Nanobody variants against a bacterial FlgD/Vpr Ig-like domain-containing protein

The starting design is a nanobody (VHH) modelled against the strands and an adjoining loop of a bacterial FlgD/Vpr Ig-like domain-containing protein. All structures and binding effects here are computed and still need experimental confirmation.

Target sequence: MKNSILSGPLNQKKQIPKKYALYQNYPNPFNPTTVIRYDLPFAGRVDLEIYNILGQRVKTLVSAYQSAGRKSVVWDGKNDAGNLVSSGIYIYRMKTAKFRKCLKLVVLK

Starting nanobody: QVQLQESGGGLVQAGGSLRLSCAVSGSGYRTLESGWYRQAPGKQREFVASITNNGITNYRDSVKGRFTISRDNAKNTVYLQMNSLKPEDTAVYYCNAEALDLRDLTSLREYWGQGTQVTVSS

Here is the predicted structure of the unmutated complex.
């Protein structure tokens, strides 16, 4: 067995993404948690937020200045008040100065 | 599609007040966030304030306590109440909205108004 296991994760972390990206969460549908991954090619302010289908914001997952790199955040299906949201379709939106995108996710209970 | 119509700009003395309005029209959309940006001559456009459908607000630090963003869901209109105005608030103010197409909840688009001039004299 090679020592590549230690080199592999470090190599991925050292590879700065060339583009902004927002990836589909996994698992989806989810219970009780999901991971949302995204790419930052440059350091800057990032907002990543969950909206319901009425367009109401229910959770702020990220609102911070972040370094360039490959990023992830976990959502446990709770709103900003700490209460579990209803099962159903939600929208997560990533926003930076130069990039915005949203995707759908599904909460199961 | 979504259309934004600003009003309420004008000339005001320092210390005075103005209320900007942004009427949002169109069908087949769901607004996520609306807001105001401004641009003074020779400067980059800068964020002023934003509001979500459920009333969550955010402000540029230099306007906190003086400006209040609000919305009237029945009129589909966003307001910026600007109090204690200073000459450095002089700029063209732009309404902005970020909205989803209701047929495809992942088609997110950004819309801008034409701008309204605010001039604060000393």
């Amino acid at each position: 067995m090679k020592n590549s296991i230690l080199s592999g994760p470090l190599n991925q972390k050292k590879q700065i993404p060339k583009k902004y990206a927002l990836y589909q969460n996994y698992p989806n549908p989810f219970n009780p948690t999901t991971v949302i991954r995204y790419d930052l090619p440059f350091a800057g302010r990032v907002d990543l937020e969950i909206y319901n289908i009425l367009g109401q914001r229910v959770k702020t997952l990220v609102s911070a200045y972040q370094s360039a790199g490959r990023k992830s955040v976990v959502w446990d299906g709770k709103n900003d008040a700490g209460n579990l949201v209803s099962s159903g379709i939600y929208i997560y939106r990533m926003k930076t100065a130069k990039f915005r995108k949203c995707l759908k996710l599904v909460v199961l209970k | 599609q979504v259309q934004l119509q600003e009003s309420g700009g004008g000339l005001v003395q320092a210390g005075g007040s103005l209320r900007l309005s942004c009427a949002v029209s169109g069908s087949g959309y769901r607004t996520l966030e609306s807001g105001w940006y401004r641009q003074a001559p020779g400067k980059q456009r800068e964020f002023v304030a934003s509001i979500t459908n459920n009333g969550i607000t955010n402000y540029r630090d230099s306007v906190k306590g003086r400006f209040t963003i609000s919305r009237d869901n029945a009129k589909n209109t966003v307001y910026l109440q600007m109090n204690s105005l200073k000459p450095e608030d002089t700029a063209v103010y732009y309404c902005n909205a970020e909205a989803l197409d209701l047929r495809d909840l992942t088609s997110l688009r950004e819309y801008w108004g034409q701008g309204t001039q605010v001039t604060v004299s000393s």

Numbering runs sequentially along each chain, without an antibody scheme. CDR1 and CDR2 lie along the target loop from I53 to R57, while CDR3 covers the strands around target I91 and R100 to K104. Binder E33, E98 and E110 form salt bridges within a basic patch made of target R93, K95 and R100. Each variant is built on and compared with the incumbent, the best design so far.

1. What does R30Y+T31S do in CDR1? Computed binding goes down. Like the arginine, binder Y30 rests on target L54 and G55, and it also reaches I53 and hydrogen-bonds to its backbone. Position 31 still only grazes target G55. Binder L108 loses touch with target R100, which may offset the added contacts.

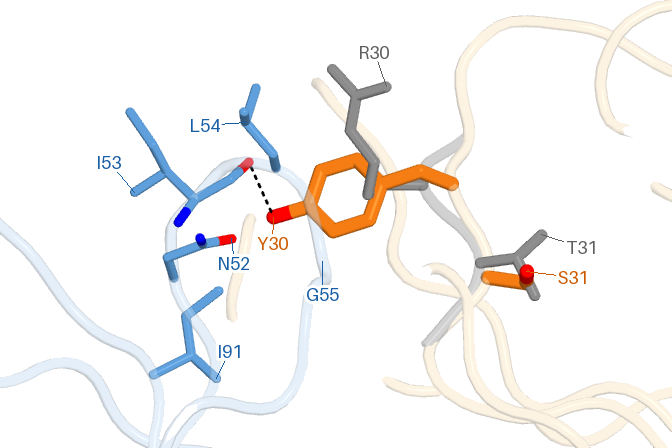
R30Y+T31S near target I53, L54 and G55, with old side chains gray, new ones orange and target residues blue. The close-ups each come from a single predicted structure, whose polar contacts are dashed; a bond that most other predictions lack is treated as absent in the text.

2. How does R30Y fare alone? It brings a large predicted loss. The tyrosine meets target I53 and L54 without the hydrogen bond, and both it and binder N53 are out of contact with target G55. A rigid ring may fit this loop less well than a flexible arginine.

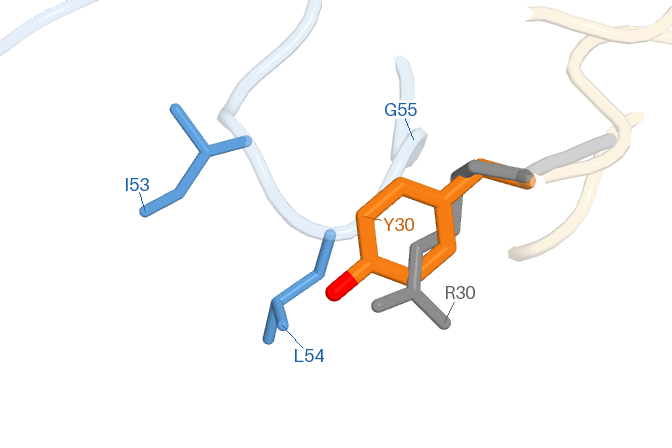
R30Y beside target I53, L54 and G55.

3. What about T31N? The variant ranks lower. Either side chain merely brushes target G55, and binder R30 gains a hydrogen bond to the backbone of target L54, so the contacts do not explain the decline.

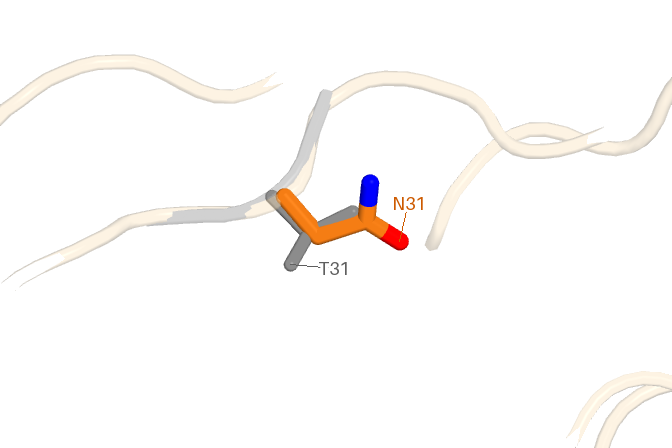
T31N, with no target residue close enough to be drawn.

4. What follows from N54E+E110K? The calculation strongly disfavors it and cannot place the nanobody reliably. In the incumbent, binder N54 touches target Q56 and hydrogen-bonds to the R57 backbone, while E110 pairs with target R100. Lysine could repel that arginine, but either change might be responsible.

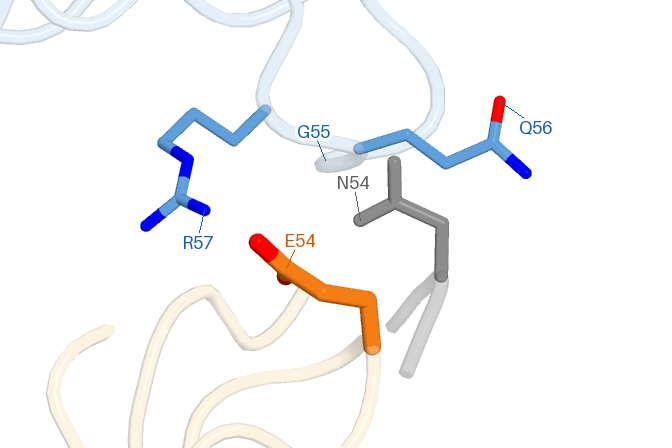
N54E near target G55, Q56 and R57.

5. How does T106N+S107K affect CDR3? It gives a predicted gain and becomes the incumbent. Binder T106 lay against target L103 and K104; asparagine keeps the L103 contact and hydrogen-bonds to the K104 backbone. K107 just reaches target C102, where serine had no steady partner. Bonding to the strand's backbone plausibly helps, though neither change is tested alone.

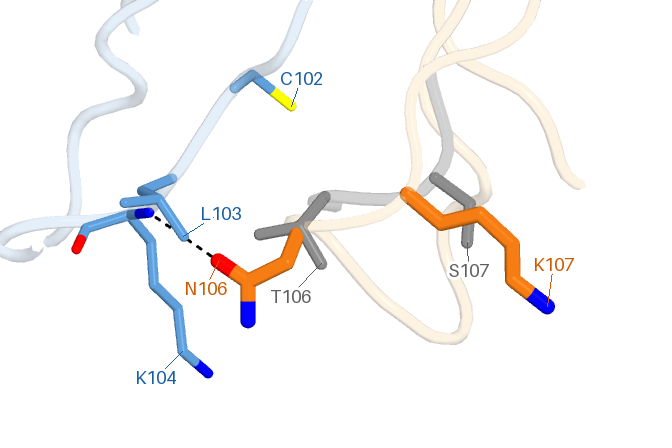
T106N+S107K along target C102, L103 and K104.

6. What happens with L32S+E98I? Computed binding falls sharply, with no dependable binding geometry. Serine removes most of the nonpolar side chain that binder L32 sets against target Y51, and isoleucine cannot replace the salt bridges from E98 to target R93 and R100. Either loss could matter.

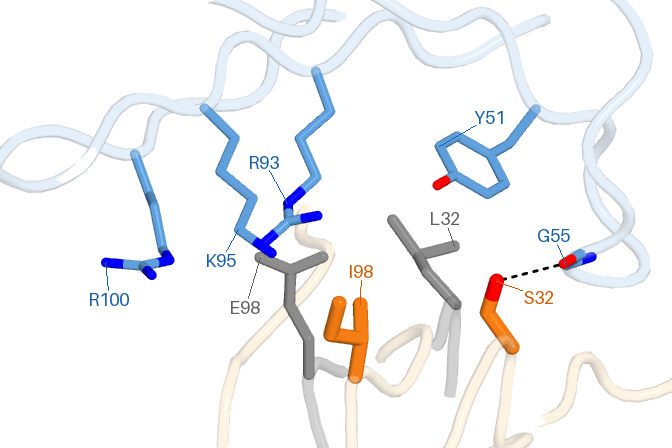
L32S+E98I near target Y51, R93 and R100.

7. And L32E+L100G? This variant ranks far lower, and its placement is uncertain. The binder's two leucines covered target Y51 and I91. Putting a charge at one and removing the side chain at the other probably leaves that hydrophobic surface poorly covered.

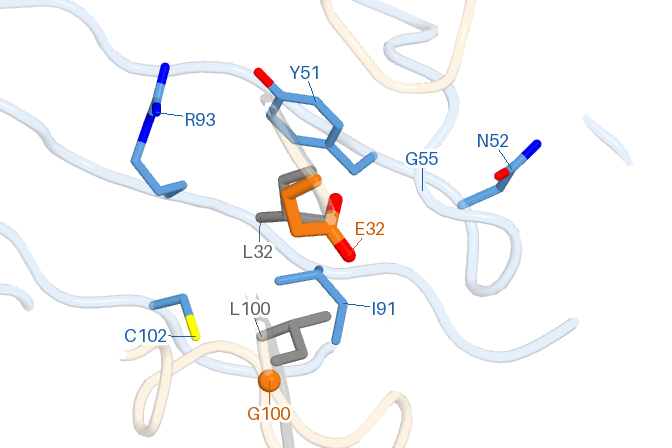
L32E+L100G laid onto the earlier design's pose, near target Y51, I91 and C102.

8. Where does L32I+N54S land? It is expected to reduce affinity greatly, and no trustworthy pose emerges. Isoleucine branches closer to the backbone than leucine and may meet target Y51 differently. Serine may be too short to reproduce the asparagine's hydrogen bond to the target R57 backbone. Their effects cannot be separated.

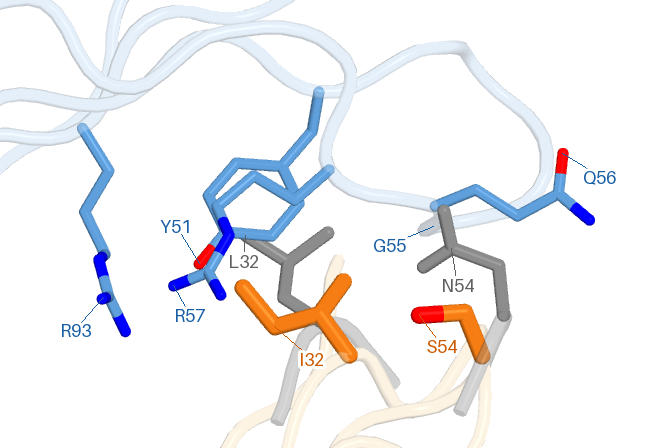
L32I+N54S near target Y51, Q56 and R57.

9. What does I56E do in CDR2? The calculation disfavors it. A salt bridge replaces the isoleucine's nonpolar contact with target R57. Binder N54 gains contact with that arginine and T52 loses it, while N53 adds a hydrogen bond to the target G55 backbone. The new polar bonds may not repay the cost of shedding water.

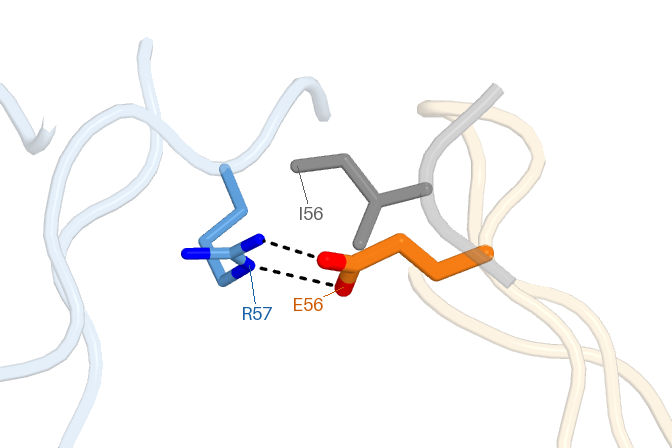
I56E beside target R57.

10. How does E98R+E110Y compare? The predicted loss is large, and the model finds no convincing arrangement. Both binder glutamates paired with target R100, and E98 also with R93. Removing them while adding a positive charge likely turns attraction into repulsion.

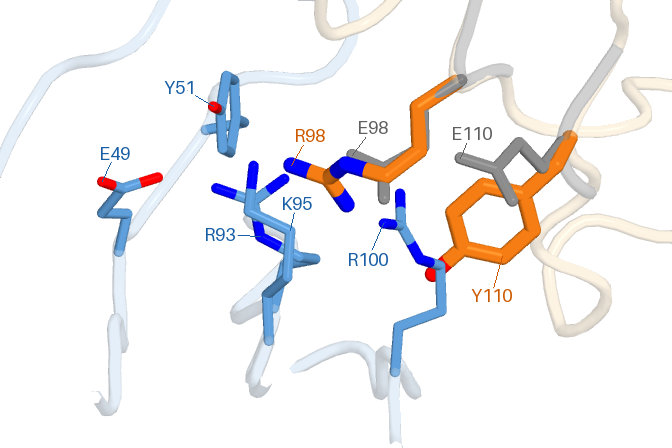
E98R+E110Y laid onto the earlier design's pose, near target R93, K95 and R100.

11. What comes of N58K+E98D? Computed binding goes up, and both changes are carried forward. Binder N58 had no steady contact, whereas lysine forms salt bridges with target D47 and E49, despite the like charge of target R57 nearby. The shorter D98 keeps the bridges to target R93 and R100 but otherwise lies less closely against R93, and binder L108 now reaches target K101. The new charge pairs are a plausible cause, though the credit cannot be divided.

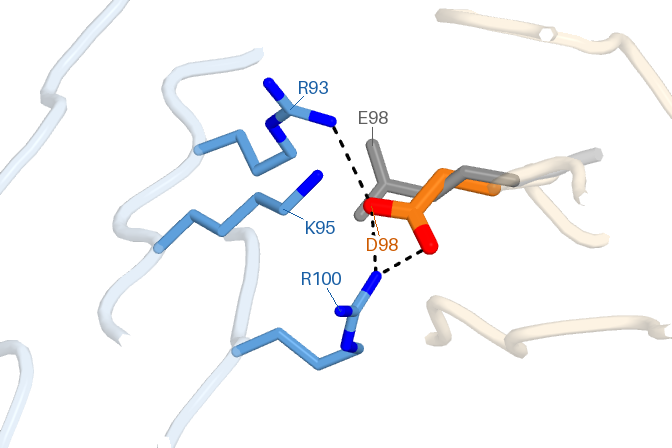
E98D near target R93, K95 and R100.

12. What is the effect of N53G? Predicted binding is essentially unchanged, so the incumbent stays. The asparagine touched target G55 and hydrogen-bonded to the L54 backbone; glycine instead bonds to G55 through its own backbone. Binder T52 and L105 pick up target Y51 and I91, respectively. These exchanges seem to balance.

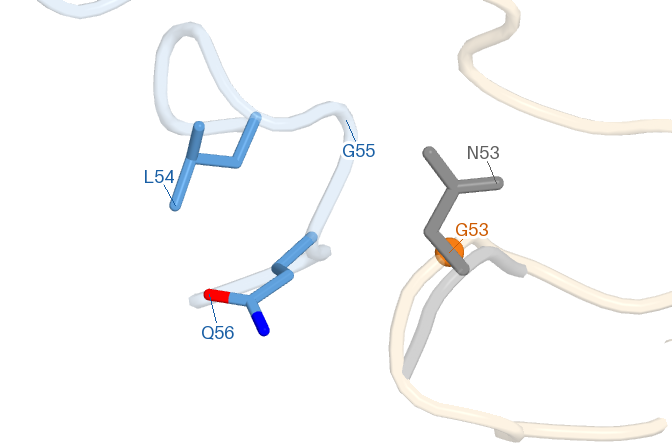
N53G beside target L54, G55 and Q56.

13. How does L100V fare? It is expected to enhance affinity and becomes the incumbent. Valine keeps the leucine's contact with target I91 but gives up C102, while binder L32 gains target R93 and binder L105 gains I91. A smaller hydrophobic side chain may let its neighbors settle closer.

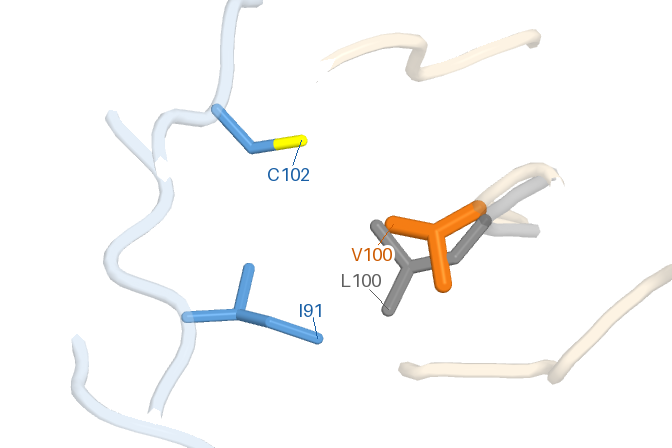
L100V near target I91 and C102.

14. What does T52Y+L108W bring? Computed binding drops steeply. Binder T52 only skimmed target Y51 and R57; tyrosine presses on both and on E49, hydrogen-bonding to E49 and R57. However, binder K58 loses its bridge to target E49. W108 bonds to the target R100 backbone, but both it and binder L32 lose target R93. The bulky rings appear to displace useful contacts.

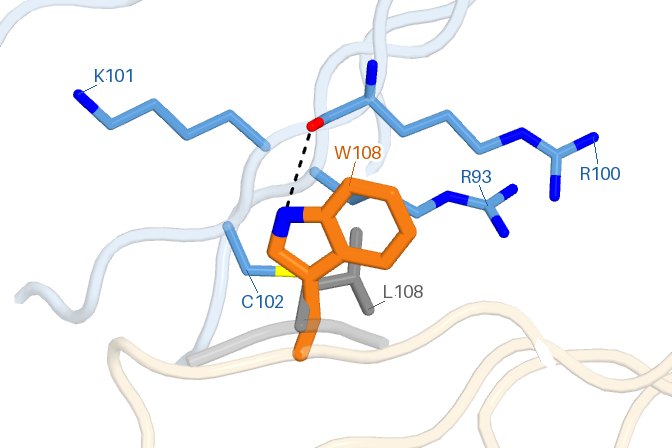
L108W near target R93, R100, K101 and C102.

15. And V100W? The variant ranks much lower. Tryptophan keeps target I91 and extends to I53, but binder L32 comes away from target R93. This fits the idea that extra bulk here holds neighboring residues off the surface.

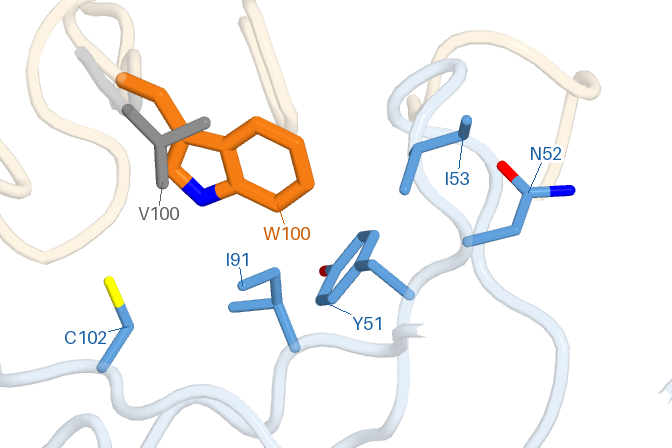
V100W near target Y51, I53 and I91.

16. What results from N54L+E110D? It is heavily disfavored by the calculation. Leucine still touches target Q56, but the hydrogen bond to the R57 backbone is gone. Binder N53 and I56 also lose contacts with target G55 and R57, respectively, though L32 gains G55. Because D110 retains its bridge to target R100, the loosened CDR2 is the likelier cause, although this is not isolated.

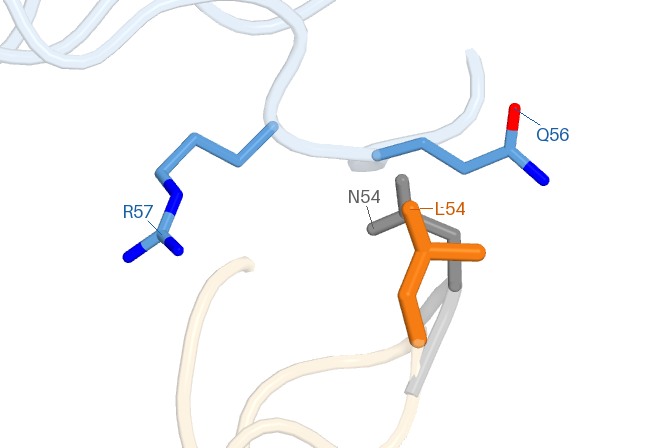
N54L beside target Q56 and R57.

17. How does L108W do alone? It gives a predicted loss. Leucine spanned target R93, R100, K101 and C102, but tryptophan keeps only R100 and C102. Binder V100 gains C102 while L32 loses R93, suggesting a poorer fit. The steeper drop in variant 14 implies that T52Y added a cost there.

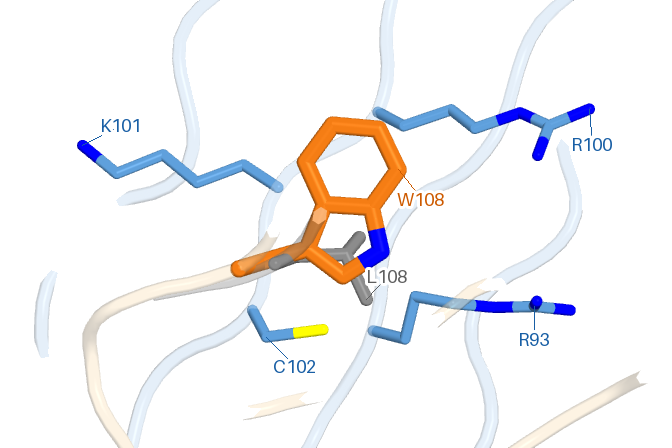
L108W beside target R93, R100, K101 and C102.

18. What about T31V+L108E? The pair is expected to reduce affinity. Position 31 remains marginal to target G55. E108 forms a salt bridge with target R93 and keeps C102, but gives up R100 and K101. Binder D98 gains a bridge to target K95 yet lies less closely against R100, and L32 loses R93. The added charge pairs apparently fail to replace the lost packing.

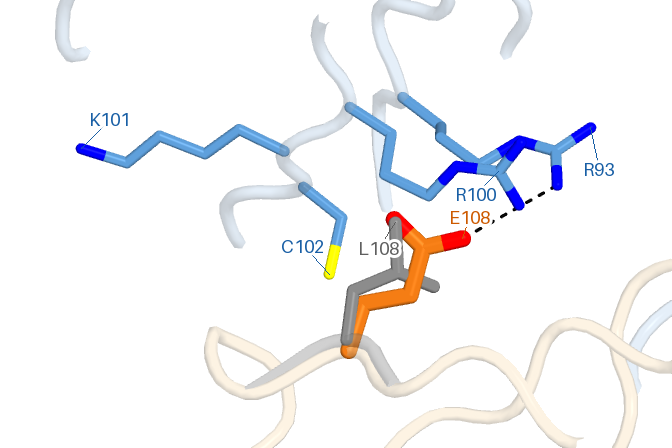
L108E near target R93, R100, K101 and C102.

19. How does L105I+L108F turn out? Computed binding goes down markedly. I105 still meets target I91 and K104, and F108 keeps all the leucine's partners. Binder Y37 even gains a hydrogen bond to target R100, and V100 reaches target C102. The contacts leave this result unexplained.

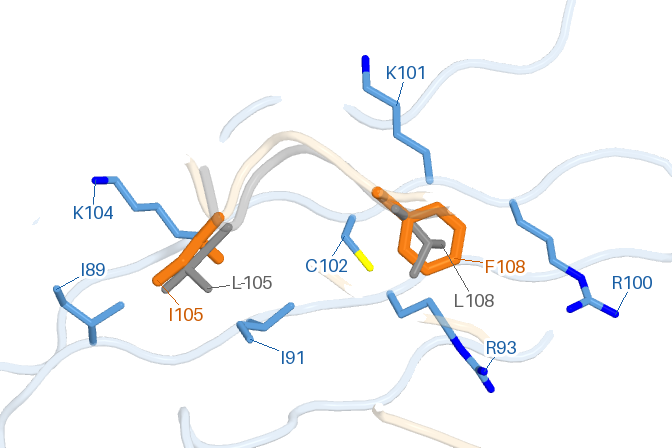
L105I+L108F near target I91, R93, R100, C102 and K104.

The best design overall is variant 13, carrying N58K+E98D+L100V+T106N+S107K. It ranks far higher than the start, and its interface is predicted with confidence.

Final nanobody: QVQLQESGGGLVQAGGSLRLSCAVSGSGYRTLESGWYRQAPGKQREFVASITNNGITKYRDSVKGRFTISRDNAKNTVYLQMNSLKPEDTAVYYCNADAVDLRDLNKLREYWGQGTQVTVSS

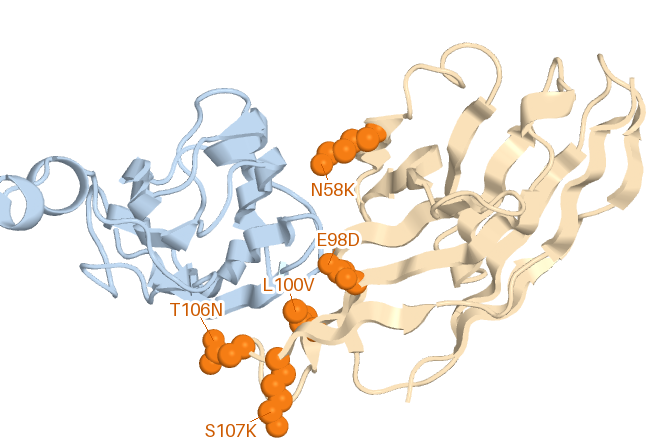
The final complex, with the target pale blue, the binder pale orange and side chains that differ from the start as orange spheres.

Against this target, the predictions favor acidic binder residues at 33, 98 and 110, facing target R93, K95 and R100, along with lysine at 58 for target D47 and E49. They favor moderately sized aliphatic side chains between those charges: binder L32 on target Y51 and R93, V100 and L105 on target I91, and L108 across target R93 and R100 to C102. Around these, the preferred design reaches the target's backbone with R30, N54 and N106, and sets I56 against target R57. Binder position 53 tolerates glycine. Much of this rests on paired changes, so individual contributions remain uncertain.

The predictions argue against aromatic replacements at binder positions 30, 52, 100 and 108, against removing the acids that face the basic patch, and against trading I56 or L108 for a salt bridge. Every variant altering binder L32 or N54 also ranks far lower, always alongside another change. A new contact is of little predicted value when it disturbs the fit around it.